Client: What surface of the target does this binder cover?

Consultant: A largely helical patch of DNA polymerase III from Enterobacterales, with aromatic and aliphatic side chains bordered by charged ones.

Client: Here is the target sequence: MGRWWRYKWITFHPSLTLGDDLIRPSIGIKPKIMVILDNANGNDGRTGYFMENGYDDFKAKLLTAGDLRMGDLYVTGVCKKVKDKEKDYTKDEIGQFTDFMREEINLVRPTYVLTCGSRATSLFNNKSKPSDLVGRKEYLPELDVTVFYGFNPNILYFRPEEGEKLEAILAEVAETISK

And here is the starting design, a 94-residue minibinder: PPESQLSREERKQRRKEERVKEGLTEFTKEALAEILRVYKESPSKEEPKEMIEEFIEEMDFQIKLYKKAGVPSVADHLLSLLKVMLQAYDALFN

Backbone model:
């Protein structure tokens, strides 16, 4: 990964440059893995960047798992706007976001992906139920990518017992990308 | 057309395009500086050659994206930057 600038090309994609309302990827100095969230949250809306603030427990677990920091990540999300409090995304919005996310994947060409939600998981595997994929990894030859299937870390606020499962997923990620 | 003949929305769009062109120029300069650093420091010329070839390929792809988006001013600017990168490529690797 001696080509730090390769990942910067997405920031010049016309969908991002000409549509200033979209939440932008947080691109580390030496990205080793693309982390895909299902959608932006309120913190992302305030900063303009995915995961720039917040996700403290997730970031702590990454550090513990293998000394992985934001500088090691390319963090993005499928739905690149903060959801309206009273309305879910429309089908048309989800379709447009999904199409753009597929373009983003093709442009960045990540070697490794960690999915952090069902919407993100479905980009790579739509044959299995996303909850059944959590904790598994899959090599997809058509994209030349290894995908680690995770879940939305925010679920830990409601189900803190899932913390050990997240730790196990992140440990496998750290083990694999360090080779 | 002259700016005085543009609607408010067209002027806003033109200013966004100028910011993009400035950013692409700076990005291209930064990438070339890194390629030159690797060229000078590396025992093999294969890595810097691959770096610039990949950057050029991505520039070509971005030109197509901006043409498809109906924004030829950015595409034309990228083409001018591409010519600079091709000259650098020829000078370094012949």
């Amino acid at each position: 990964m001696g080509r730090w600038w390769r990942y910067k090309w997405i920031t010049f994609h016309p969908s991002l440059t000409l549509g200033d309302d979209l939440i932008r990827p947080s691109i580390g100095i030496k990205p080793k893995i693309m982390v895909i969230l299902d959608n932006a949250n309120g913190n992302d809306g305030r900063t303009g960047y995915f995961m720039e603030n917040g996700y403290d427990d997730f970031k702590a677990k990454l550090l513990t798992a293998g000394d992985l920091r934001m500088g090691d990540l390319y963090v993005t999300g499928v739905c690149k706007k903060v959801k309206d409090k009273e309305k879910d995304y429309t089908k048309d919005e989800i379709g447009q976001f999904t199409d753009f996310m597929r373009e983003e994947i093709n442009l960045v060409r990540p070697t490794y992906v960690l999915t952090c939600g069902s919407r993100a998981t479905s980009l790579f595997n739509n044959k299995s139920k996303p909850s059944d994929l959590v904790g598994r990894k899959e090599y997809l030859p058509e994209l030349d990518v290894t995908v680690f299937y995770g879940f939305n870390p925010n679920i830990l606020y409601f189900r803190p017992e899932e913390g050990e499962k997240l730790e196990a997923i992140l440990a496998e990620v750290a083990e694999t990308i360090s080779k | 057309p002259p700016e005085s003949q543009l609607s408010r929305e067209e002027r806003k769009q033109r200013r966004k395009e100028e910011r993009v062109k400035e950013g692409l120029t700076e990005f291209t300069k930064e990438a070339l500086a890194e390629i030159l650093r690797v060229y000078k420091e590396s025992p093999s010329k294969e890595e810097p050659k691959e770096m610039i070839e990949e950057f050029i390929e991505e520039m070509d792809f971005q030109i197509k994206l901006y043409k498809k988006a109906g924004v030829p001013s950015v595409a034309d600017h990228l083409l001018s930057l591409l010519k600079v990168m091709l000259q650098a490529y020829d000078a370094l690797f012949n």

Consultant: Its first two helices lie across target Trp4, Trp5, Trp9 and Phe12 and reach Pro14, Leu18 and Leu107. All structures and outcomes here are computed, not measured. Mutations are always in the binder, and each variant is compared with the baseline, the best design so far.

Client: Take lysine 40 to arginine with glutamine 62 to phenylalanine. Lys40 has no stable target contact, and Gln62 touches target Trp9. Would that make predicted binding worse or better?

Consultant: Better, so both enter the baseline. Arg40 stays uninvolved, while Phe62 meets target Trp9, Phe12 and Leu107. The ring probably suits this hydrophobic cluster better than an amide, though the pairing prevents firm credit.

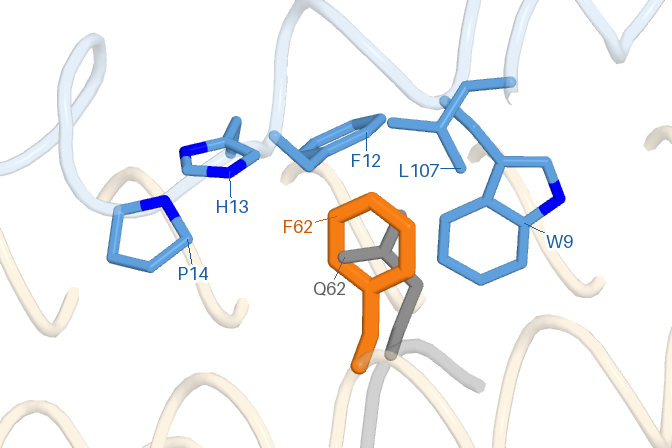
Glutamine 62 to phenylalanine near target Trp9, Phe12 and Leu107, with the old side chain gray, the new one orange and target residues blue. In every panel, a dashed line is a polar contact in that particular model; the text follows the consensus of the predictions, so the two can differ.

Client: Next come phenylalanine 27 to leucine and glutamate 58 to aspartate. Phe27 touches target Trp4, Trp5, Lys8, Trp9 and Phe12. Glu58 hydrogen-bonds to target Trp9 and pairs with Arg109. Gain, loss or wash?

Consultant: A predicted wash, so the baseline stands. Leu27 gives up only target Trp5, and Asp58 keeps the glutamate's partners. Preserving each side chain's character seems to be enough.

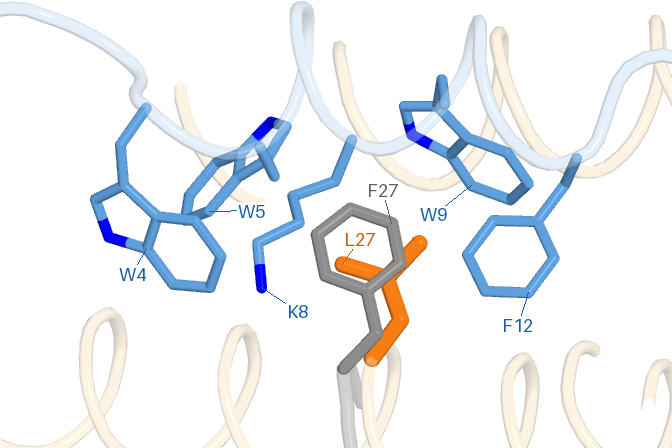
Phenylalanine 27 to leucine near target Trp4, Trp5, Lys8, Trp9 and Phe12.

Client: Should glutamate 47 to lysine and phenylalanine 55 to aspartate go into affinity maturation? Glu47 grazes target Arg3, and Phe55 rests against Trp5 and Trp9.

Consultant: Optional; predicted binding seems unaffected, and neither is kept. Lys47 finds no lasting partner, and Asp55 trades the aromatic packing for a hydrogen bond to target Trp9. That bond may compensate, but the contacts don't fully explain the tolerance.

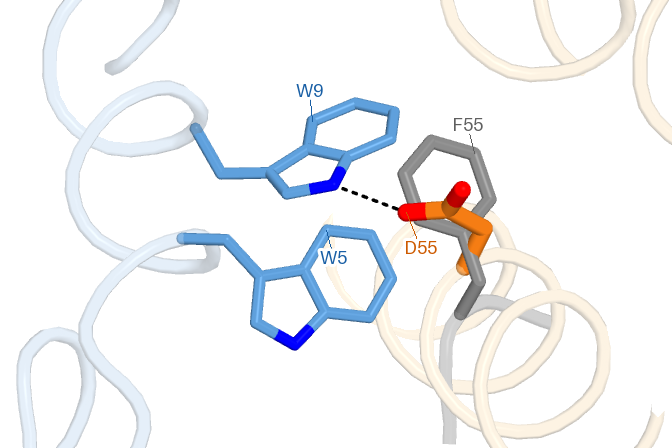
Phenylalanine 55 to aspartate near target Trp5 and Trp9.

Client: Where does glutamine 13 to arginine with lysine 64 to glutamate land relative to the baseline? Gln13 only brushes target Leu18, and Lys64 has no persistent target contact.

Consultant: Above it in the predictions, so both carry forward. Arg13 still just brushes target Leu18, and Glu64 gains no partner. The contacts leave this gain unexplained.

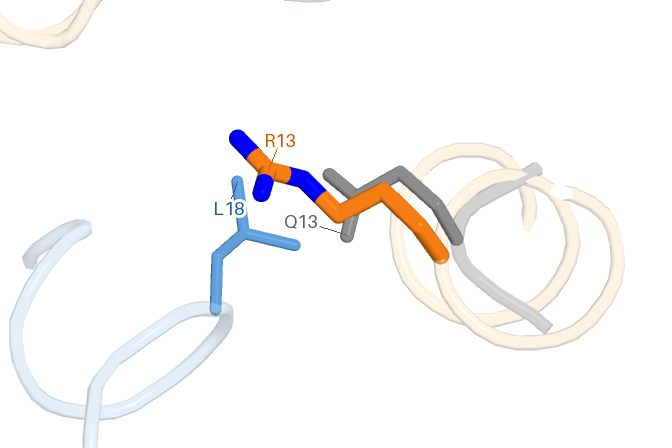
Glutamine 13 to arginine near target Leu18.

Client: Are glutamate 30 to valine and methionine 51 to tyrosine likely to strengthen binding? Glu30 touches target Trp4 and forms a salt bridge with Lys8, while Met51 lies against target Trp5.

Consultant: No, they are predicted to be neutral and are left out. Val30 keeps target Trp4 but loses the salt bridge, and Tyr51 adds target Arg3 alongside Trp5. Binder Glu58 also loses its hydrogen bond to target Trp9, so gains and losses may cancel.

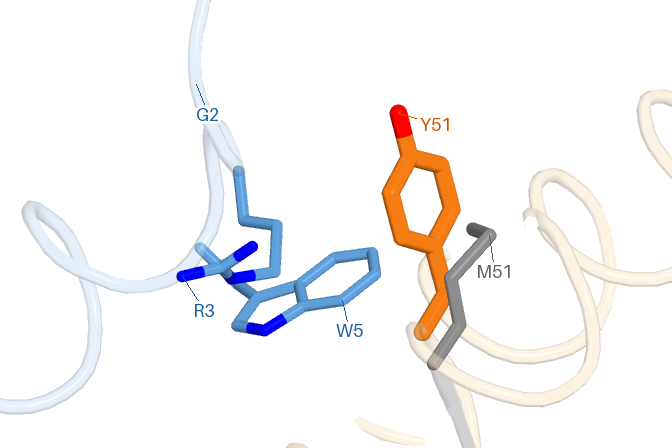
Methionine 51 to tyrosine near target Arg3 and Trp5.

Client: In this baseline, Glu58 touches and hydrogen-bonds to target Trp9. Hypothetically, would glutamate 58 to glutamine alone make binding worse or better?

Consultant: Neither, by prediction, so the glutamate stays. Gln58 keeps the packing without the hydrogen bond, and binder Glu54 gains a salt bridge to target Arg6. A negative charge at position 58 appears dispensable.

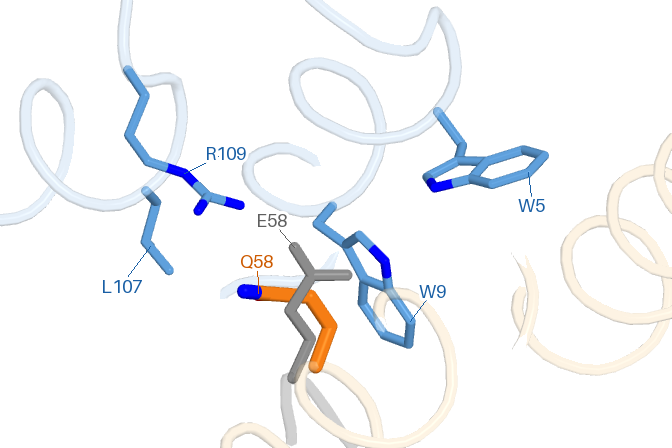
Glutamate 58 to glutamine near target Trp9, Leu107 and Arg109.

Client: A quick check on phenylalanine 61 to tyrosine with tyrosine 66 to histidine. Phe61 touches target Leu107. Tyr66 touches target Pro14 and Leu18 and hydrogen-bonds to Thr17 and the Phe12 backbone. Gain, loss or wash?

Consultant: A predicted gain, and both join the baseline. Tyr61 keeps target Leu107 and adds packing and a hydrogen bond with Glu103. His66 retains only target Pro14, while binder Glu54 pairs with target Arg6. The new hydroxyl plausibly helps by reaching a carboxylate beside the hydrophobic patch, but neither mutation is tested alone.

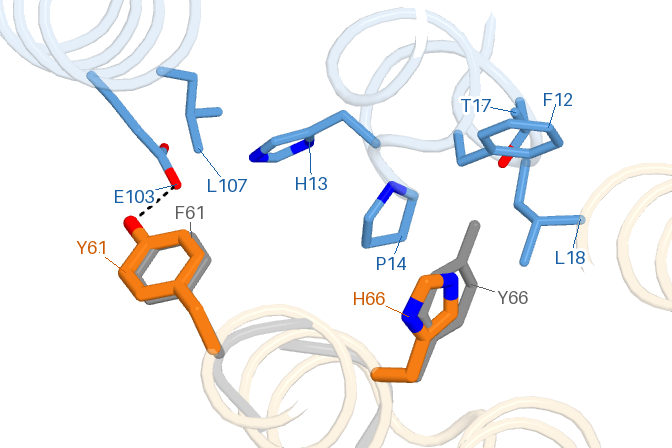
Tyrosine 66 to histidine and phenylalanine 61 to tyrosine near target Pro14, Thr17, Glu103 and Leu107.

Client: Do lysine 16 to glutamate and leucine 78 to glycine belong in a maturation round? Lys16 rests on target Leu18, and Leu78, in the binder's third helix, touches target Trp9.

Consultant: No; they are predicted to undermine binding severely and are dropped. Glu16 only skims target Thr17 and Leu18, Gly78 loses Trp9, and binder Phe62 slips off target Phe12. Glycine may leave a cavity and loosen the helix, although the charge reversal could also contribute.

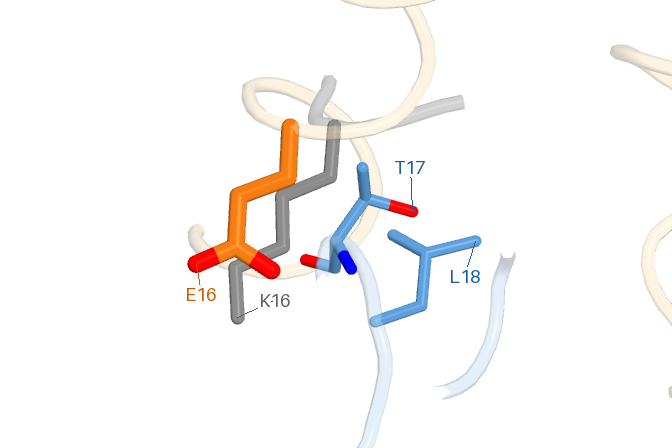
Lysine 16 to glutamate near target Thr17 and Leu18.

Client: Where does phenylalanine 27 to tyrosine with leucine 65 to isoleucine fall? Phe27 sits among target Trp4, Trp5, Lys8, Trp9 and Phe12, and Leu65 touches target His13 and Pro14.

Consultant: Below the baseline in the predictions, so neither stays. Ile65 keeps the same partners. Tyr27 hydrogen-bonds to the target Trp5 backbone but loses packing with Trp4 and Trp5, and binder Ala31 and Ile35 lose Trp5 too. A site that tolerates leucine may have little room for an added hydroxyl, though isoleucine could share the blame.

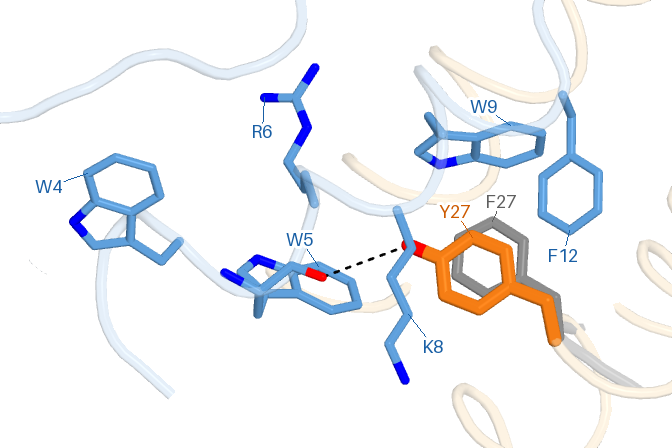
Phenylalanine 27 to tyrosine near target Trp4, Trp5, Lys8, Trp9 and Phe12.

Client: Is phenylalanine 55 to tryptophan likely to strengthen binding? Phe55 contacts target Trp5 and Trp9.

Consultant: No, the modelled effect is neutral, and the baseline holds. Trp55 meets the same target residues. Given the aspartate variant too, this position seems permissive about size and polarity.

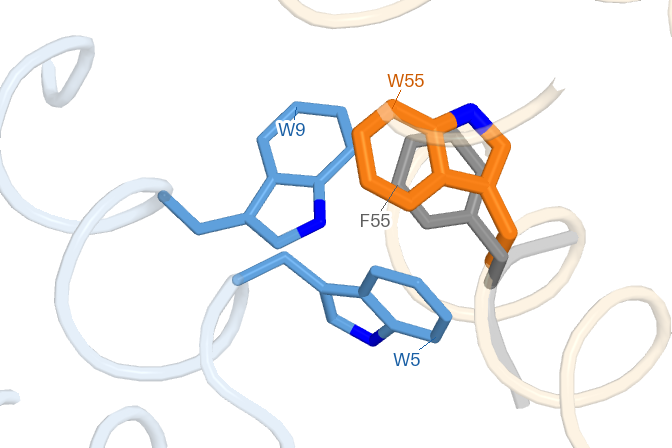
Phenylalanine 55 to tryptophan near target Trp5 and Trp9.

Client: Ala69 touches target Pro14, and Leu78 touches target Trp9. Would alanine 69 to tyrosine with leucine 78 to tyrosine make binding worse or better?

Consultant: Worse, as modelled, so both are discarded. Tyr78 keeps target Trp9, and Tyr69 adds His13 and a hydrogen bond to Glu103. However, binder Tyr61 loses its own bond to that glutamate, Met59 loses target Trp9, and Glu54 loses target Arg6. The bulkier rings may displace existing interactions.

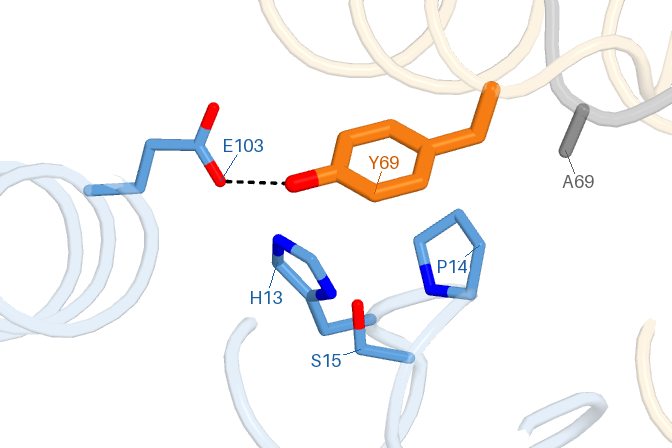
Alanine 69 to tyrosine near target His13, Pro14 and Glu103.

Client: Now glutamate 17 to isoleucine with glutamate 54 to threonine. Glu17 touches target Leu18, and Glu54 forms salt bridges with target Arg3, Arg6 and Arg109. Gain, loss or wash?

Consultant: A computed wash, and neither is adopted. Ile17 still touches target Leu18, and Thr54 merely rests against Arg3. Those salt bridges may be worth little, perhaps because water competes for the charges.

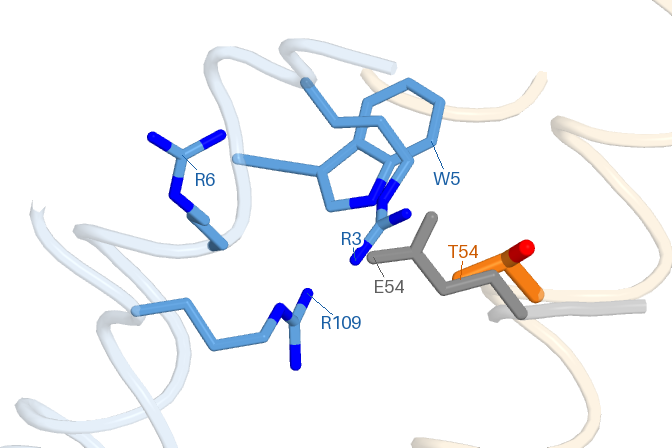
Glutamate 54 to threonine near target Arg3, Arg6 and Arg109.

Client: Should glutamate 58 to arginine go into affinity maturation? Glu58 currently touches target Trp9, hydrogen-bonds to Trp5 and Trp9, and pairs with Arg109.

Consultant: Yes; it is predicted to boost binding and becomes part of the baseline. Arg58 lies against target Trp9 and Leu107 and hydrogen-bonds to the Leu107 backbone, despite the like charge of nearby Arg109. Binder Glu34 also gains a hydrogen bond to target Trp4. Arginine's reach probably matters, since the shorter aspartate and glutamine bring no gain.

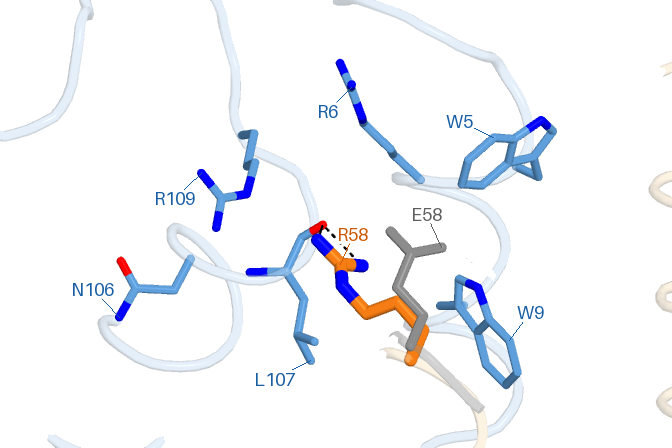
Glutamate 58 to arginine near target Trp9, Leu107 and Arg109.

Client: How does phenylalanine 62 to glutamate with alanine 69 to glutamate compare with the baseline? Phe62 touches target Trp9, Phe12, His13 and Leu107, and Ala69 touches target Pro14.

Consultant: It is predicted to land below and is set aside. Glu69 keeps target Pro14, but Glu62 retains only Trp9, and binder Arg58 loses its packing with target Leu107. A carboxylate likely fits this hydrophobic cluster poorly, consistent with the earlier phenylalanine gain, though both results involve paired mutations.

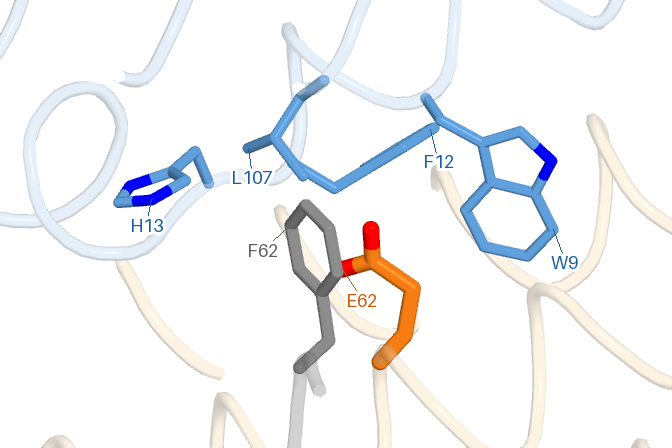
Phenylalanine 62 to glutamate near target Trp9, Phe12, His13 and Leu107.

Client: Are glutamate 54 to tyrosine and methionine 59 to phenylalanine likely to strengthen binding? Glu54 touches target Trp5 and pairs with Arg6, while Met59 touches target Trp9.

Consultant: No, the prediction is neutral, so the baseline is unchanged. Tyr54 exchanges the salt bridge for packing against target Trp5 and Trp9, and Phe59 keeps Trp9. Extra rings here seem only to replace what was already available.

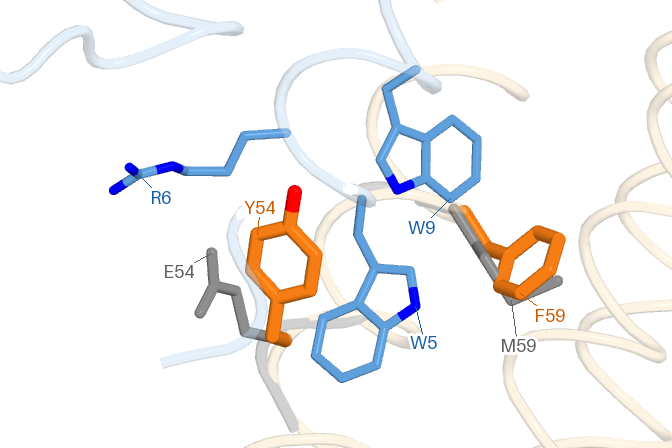
Glutamate 54 to tyrosine and methionine 59 to phenylalanine near target Trp5, Arg6 and Trp9.

Client: Gly23, in the binder's first helix, makes only glancing contact with target Phe12. Would glycine 23 to isoleucine make binding worse or better?

Consultant: Worse, by prediction, so glycine stays. Ile23 does press against target Phe12, but binder Glu34 loses its hydrogen bond to target Trp4 and the salt bridges to Arg3 rearrange. A branched side chain may shift a helix that needs to sit close.

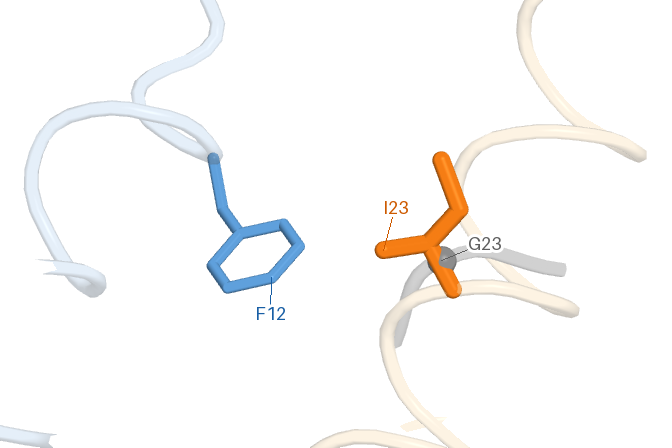
Glycine 23 to isoleucine near target Phe12.

Client: Which design is best overall?

Consultant: The one carrying Arg13, Arg40, Arg58, Tyr61, Phe62, Glu64 and His66. It is predicted to bind far better than the start, with a confidently modelled interface. Its sequence is: PPESQLSREERKRRRKEERVKEGLTEFTKEALAEILRVYRESPSKEEPKEMIEEFIERMDYFIELHKKAGVPSVADHLLSLLKVMLQAYDALFN

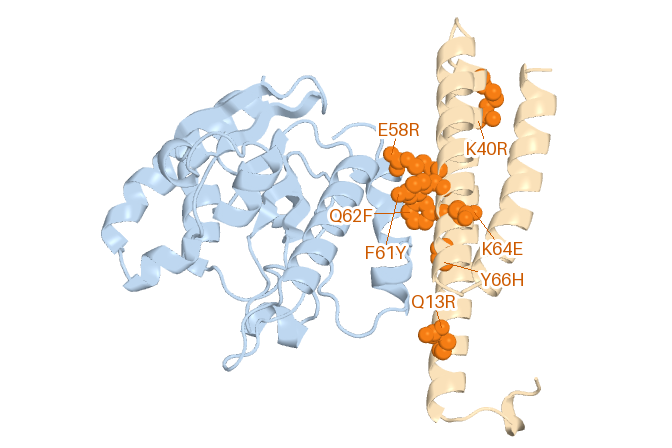
The whole final complex, with the target pale blue, the binder pale orange and side chains that differ from the start as orange spheres.

Client: So what does this target want from a binder?

Consultant: The predictions favor hydrophobic coverage of target Trp5, Trp9, Phe12 and Leu107, with hydrogen bonds at the border. In the binder, that means phenylalanine or leucine at 27, phenylalanine at 62, and arginine at 58 reaching the target Leu107 backbone. They also favor tyrosine at 61 toward target Glu103, alongside histidine at 66, and retaining Lys16 and Leu78. Positions 54 and 55 appear flexible, and several salt bridges look expendable.

They disfavor bulk at binder position 23. On the less certain evidence of paired mutations, they also argue against glutamate at 16 or 62, tyrosine at 27, glycine or tyrosine at 78, and replacing the small Ala69.